A tryptophan on a helix, with arginines and a histidine close by, marks the site explored here on the bacterial FAD assembly factor SdhE.

Target sequence: MFDEASRKRLQWHSRRGMWELDMMLRPFFDACFDSLDPQRQLDFQRLLAREDQELFVWLMRRELCDDASLQPIIDDIVAYARERDEVNVRPI

Starting design, a minibinder of 78 residues: HPPGEIRWVVIADIKIGENGVDPIEIRILEIRKYKNYLAGARELFKLAREFKRKHPEYKRIRPYLVNRSELEELKALQ

All structures and binding effects here are model predictions, and experiments might show something different. Every edit is to the binder, and each mutant is built from and compared with the reference, the best design so far.

What happens to binding when the binder carries glutamate in place of Ile24 and valine in place of Ile26?

Prediction: Binding probably deteriorates sharply, and no reliable complex emerges. On the reference's second strand, the Ile24 backbone hydrogen-bonds to target Arg9, while Ile26 rests against target Arg9 and Trp12. Adding charge and trimming a side chain may spoil this nonpolar surface.

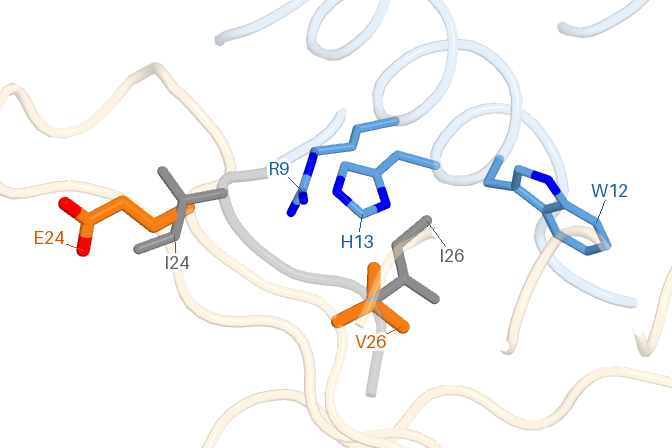
Glutamate in place of Ile24 and valine in place of Ile26, with old side chains gray, new ones orange, and target Arg9, Trp12 and His13 blue. Here and below, any dashes link polar atoms that lie close in one sampled model; the text follows the consensus of the predictions, so the two can differ.

Would a mutant with tryptophan in place of Glu73 and tyrosine in place of Leu74 bind less well than the reference?

Prediction: Yes, far less well, with no convincing placement on the target. Both original residues, on the second helix, touch target Trp12, and Glu73 hydrogen-bonds to it. Two bulky rings may crowd that tryptophan.

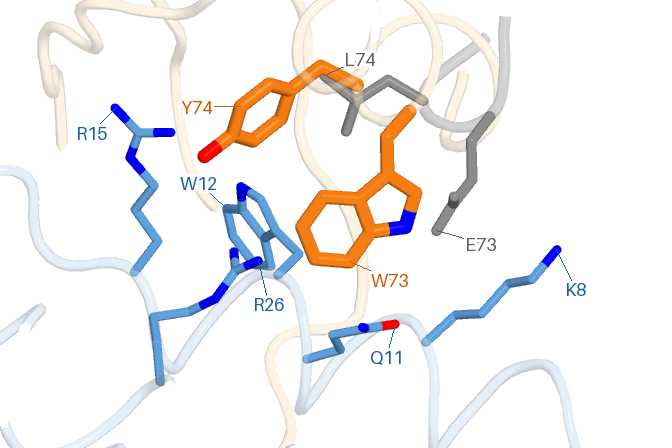
Tryptophan in place of Glu73 and tyrosine in place of Leu74, with target Lys8, Trp12 and Arg15.

If glutamate stood in place of Arg62 and asparagine in place of Glu70, would binding suffer?

Prediction: Yes, severely, leaving no trustworthy bound structure. Replacing third-strand Arg62 removes a positive charge near target Arg16, which looks helpful. Neutral asparagine, however, cannot keep the salt bridge from Glu70 to target Arg15, and that may outweigh any relief.

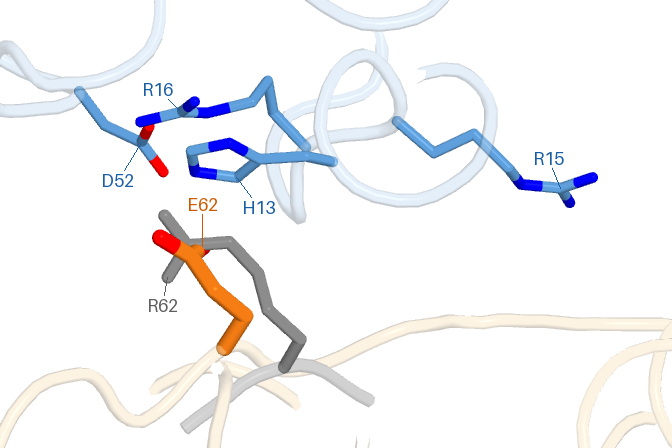
Glutamate in place of Arg62, with target Arg15, Arg16 and Asp52.

How do threonine in place of Val66 and histidine in place of Glu73 affect complex formation?

Prediction: It is strongly disfavoured, and the binder's position becomes uncertain. Third-strand Val66 and helical Glu73 both lie against target Trp12. Threonine brings a hydroxyl into a nonpolar contact, and histidine may not reproduce glutamate's hydrogen bond.

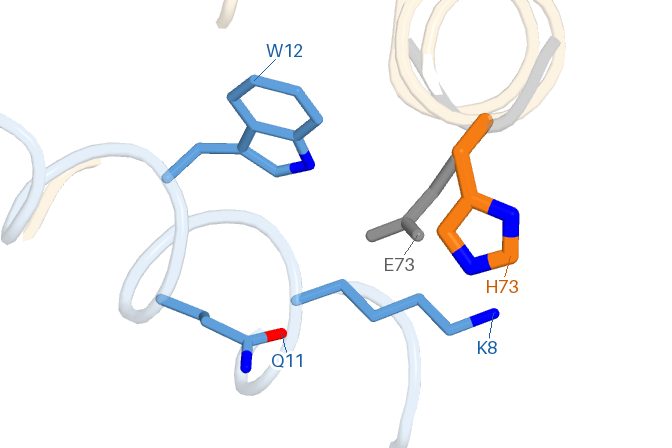
Histidine in place of Glu73, with target Lys8, Gln11 and Trp12.

What happens to binding with isoleucine in place of Leu65 and alanine in place of Glu70?

Prediction: It probably deteriorates greatly, without a dependable complex. The reference holds target Arg15 through both a backbone hydrogen bond from third-strand Leu65 and the Glu70 salt bridge. Isoleucine could keep the former, so the missing charge is the likelier cause, though neither edit is tested alone.

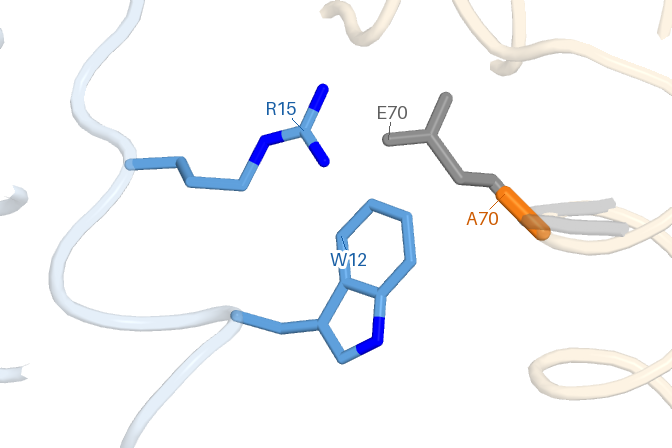
Alanine in place of Glu70, with target Trp12 and Arg15.

Would a mutant with phenylalanine in place of Pro23 and arginine in place of Leu38 bind less well than the reference?

Prediction: No, it would bind far better, and it becomes the reference. Loop residue Pro23 touches target Arg9, Leu10 and His13, yet Phe23 makes no lasting contact, nor does position 38 on the first helix, before or after. Instead, binder Ile24 settles against target Arg9 and Leu10, and binder Ile16 against target Ala49, while binder Val21 loses its packing with target Gln45. Removing the rigid proline may let the loop rearrange, but the two edits cannot be separated.

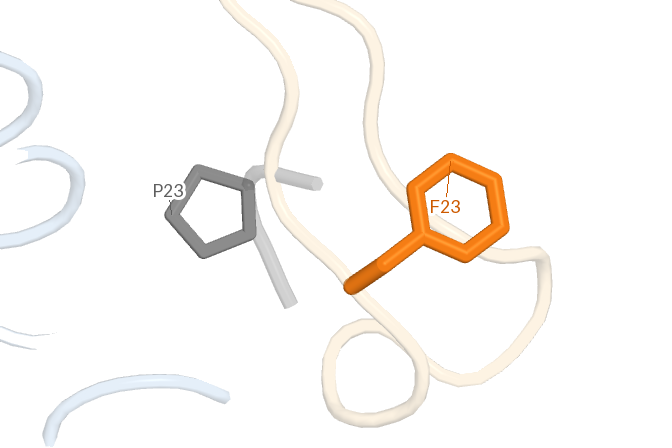
Phenylalanine in place of Pro23, with no target residue near enough to draw.

If leucine stood in place of Ile16 and tryptophan in place of Arg62, would binding suffer?

Prediction: Yes, badly, with no clear docking arrangement. First-strand Ile16 touches target His13 and Ala49, and Arg62 now lies along target Arg16 and forms a salt bridge with target Asp52. Tryptophan forfeits that pairing, and leucine's different branching may fit less snugly.

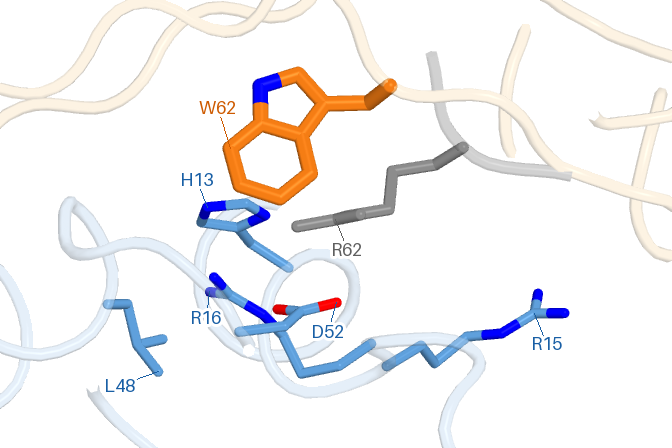
Tryptophan in place of Arg62, with target His13, Arg16 and Asp52.

How do glycine in place of Ile24 and phenylalanine in place of Glu25 affect complex formation?

Prediction: It is disfavoured. Ile24 nestles among target Arg9, Leu10, His13 and Gln45, whereas glycine only grazes that arginine, as does either residue at position 25. Binder Phe23 gains contact with target Gln45, but binder Arg62 loses its salt bridge. The missing isoleucine side chain plausibly explains much of the decline.

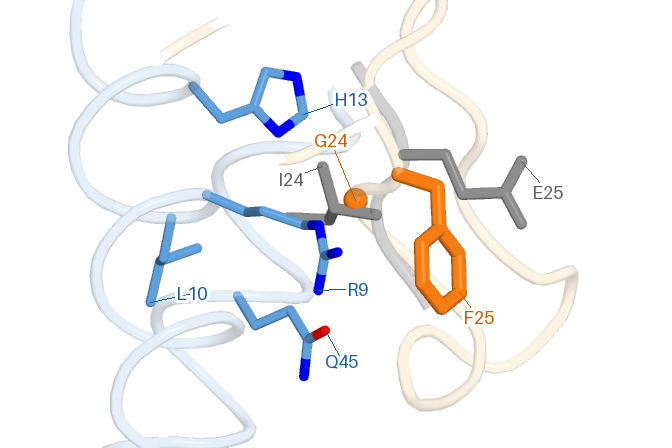
Glycine in place of Ile24 and phenylalanine in place of Glu25, with target Arg9, Leu10, His13 and Gln45.

What happens to binding with lysine in place of Ile16 and glutamate in place of Leu77?

Prediction: It probably falls steeply, and no credible complex is found. Leu77, on the second helix, lies across target Ala5, Lys8 and Arg9, while Ile16 meets target His13 and Ala49. Both edits put charge where hydrocarbon packs, which is probably costly even beside basic residues.

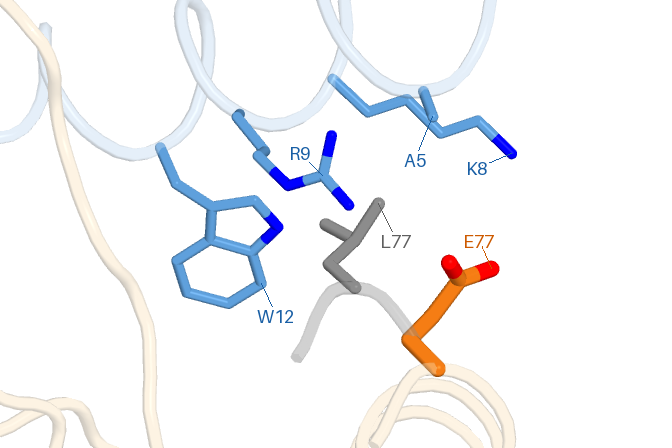
Glutamate in place of Leu77, with target Ala5, Lys8 and Arg9.

Would a mutant with tryptophan in place of Asn19 and asparagine in place of Val21 bind less well than the reference?

Prediction: No, about as well, and the reference stays. Loop position 19 has no persistent contact either way. Val21 touches target Arg46 and hydrogen-bonds through its backbone to target Gln45. Asparagine keeps neither contact, suggesting that these are dispensable.

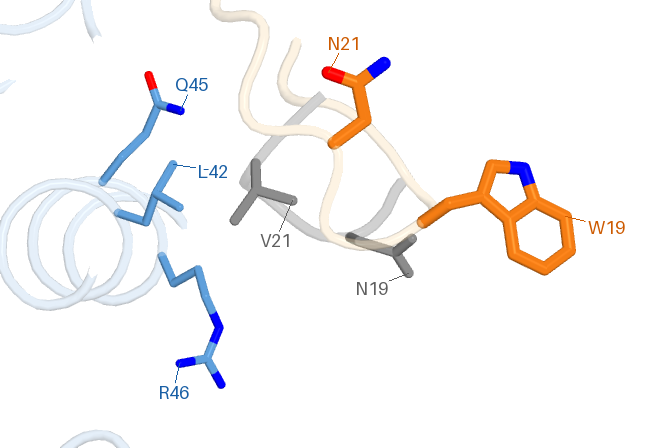
Tryptophan in place of Asn19 and asparagine in place of Val21, with target Leu42, Gln45 and Arg46.

If threonine stood in place of Gly40 and isoleucine in place of Tyr64, would binding suffer?

Prediction: Yes, greatly. Third-strand Tyr64 lies against target Trp12 and Arg15 and hydrogen-bonds to the tryptophan's backbone. Isoleucine retains only the tryptophan packing. Other contacts shift, with binder Glu73 gaining a salt bridge to target Lys8 and binder Ile16 and Arg60 losing contacts with target Ala49. The lost ring and hydroxyl are the likely cause, although position 40, on the first helix and without stable target contact, could affect the fold.

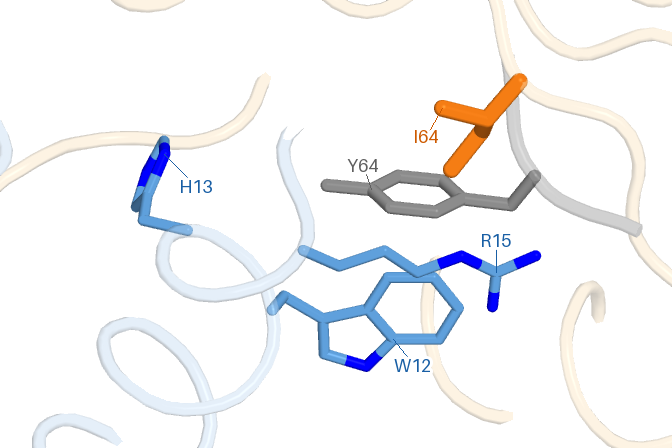
Isoleucine in place of Tyr64, with target Trp12, His13 and Arg15.

How do glutamate in place of Val21 and aspartate in place of Glu73 affect complex formation?

Prediction: It is heavily disfavoured, with no well-defined binding mode. Aspartate keeps the charge of Glu73 but may be too short to reach target Trp12 and Lys8. Position 21 appears to tolerate asparagine, though a charge there could be another matter.

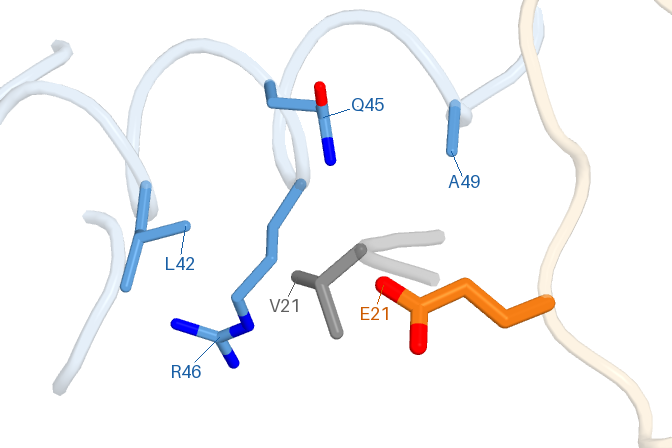
Glutamate in place of Val21, with target Gln45, Arg46 and Ala49.

What happens to binding with glutamate in place of Val66 and aspartate in place of Leu77?

Prediction: It probably becomes much weaker, and the binder cannot be reliably placed. Val66 touches target Trp12, and Leu77 covers target Ala5, Lys8 and Arg9. Carboxylates are costly to take out of water and probably make poor substitutes at these packed positions.

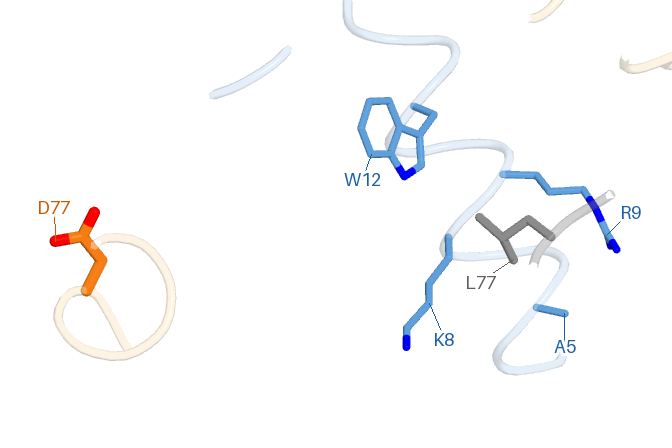
Aspartate in place of Leu77, with target Ala5, Lys8 and Arg9.

Would a mutant with asparagine in place of Asp22 and serine in place of Glu25 bind less well than the reference?

Prediction: No, it would bind better, and both edits are carried forward. Loop residue Asp22 only brushes target Gln45, whereas asparagine hydrogen-bonds to the backbone of target Met1 and rests against target Phe2 and Leu42. Binder Ile16 also gains contact with target Gln45 and Leu48. Position 25 still just skims target Arg9. A neutral amide may suit the nonpolar patch better than an acid, though serine could contribute too.

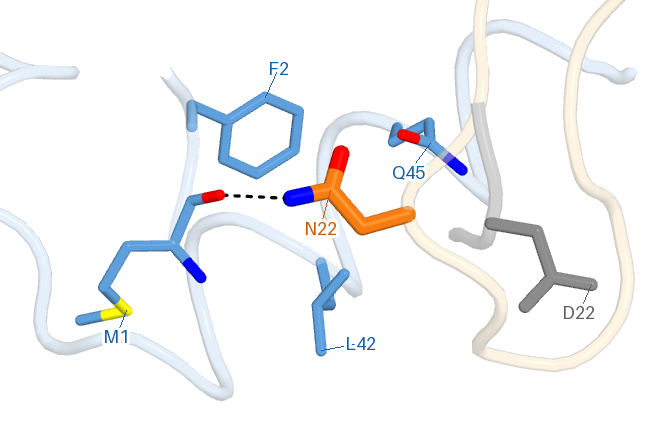
Asparagine in place of Asp22, with target Met1, Phe2, Leu42 and Gln45.

If leucine stood in place of Glu73 and phenylalanine in place of Leu77, would binding suffer?

Prediction: Yes, severely, leaving the bound arrangement unresolved. In this reference, Glu73 leans on target Trp12 and Leu77 still spans target Ala5, Lys8 and Arg9. Both replacements are hydrophobic, so shape or polarity may matter more here than added greasiness.

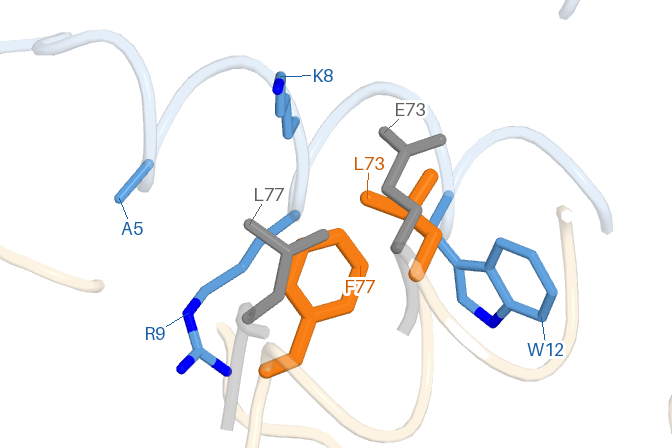
Leucine in place of Glu73 and phenylalanine in place of Leu77, with target Ala5, Lys8, Arg9 and Trp12.

How do arginine in place of Tyr64 and leucine in place of Glu73 affect complex formation?

Prediction: It is strongly disfavoured, and no convincing complex appears. Both original residues touch target Trp12. Arginine removes the tyrosine ring and may repel target Arg15, but both mutants carrying leucine at position 73 fare poorly, so either edit could be responsible.

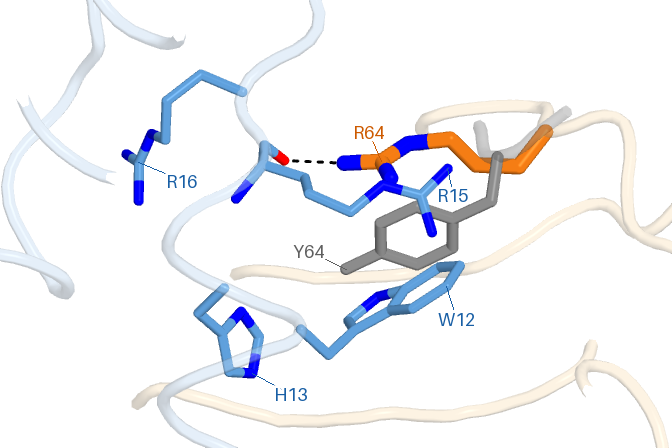
Arginine in place of Tyr64, with target Trp12, Arg15 and Arg16.

The best design overall, predicted to bind far better than the start, carries asparagine in place of Asp22, phenylalanine in place of Pro23, serine in place of Glu25 and arginine in place of Leu38.

Final sequence: HPPGEIRWVVIADIKIGENGVNFISIRILEIRKYKNYRAGARELFKLAREFKRKHPEYKRIRPYLVNRSELEELKALQ

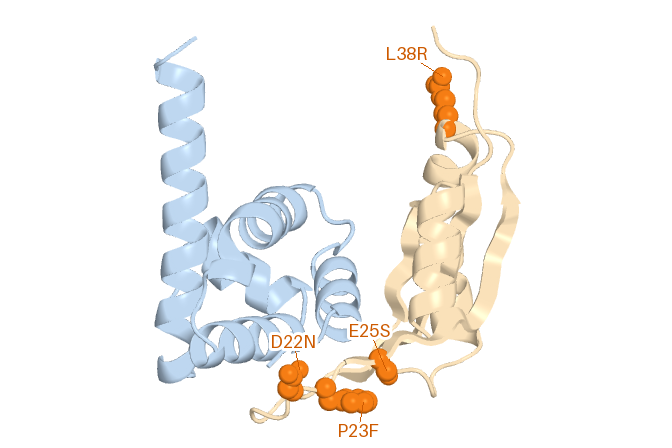
The whole final complex, with the target pale blue, the binder pale orange and side chains that differ from the start as orange spheres.

What does this target want from a binder?

The predictions favour a close fit around target Trp12, supplied by binder Ile26, Tyr64, Val66, Glu70, Glu73 and Leu74. Tyrosine at binder position 64 offers both a ring and a hydrogen bond, while binder Glu70 and Arg62 pair with target Arg15 and Asp52, respectively. Aliphatic side chains are favoured at binder positions 16, 24 and 77, against the target's helices. So is a loop with neutral Asn22 and with Phe23, whose backbone hydrogen-bonds to target Gln45 in the final complex.

Because the edits come in pairs, these preferences are inferences. The predictions argue against putting charge at packed aliphatic positions, stripping the side chain from binder Ile24, giving up either salt bridge, or changing the size and polarity of the side chains that surround target Trp12.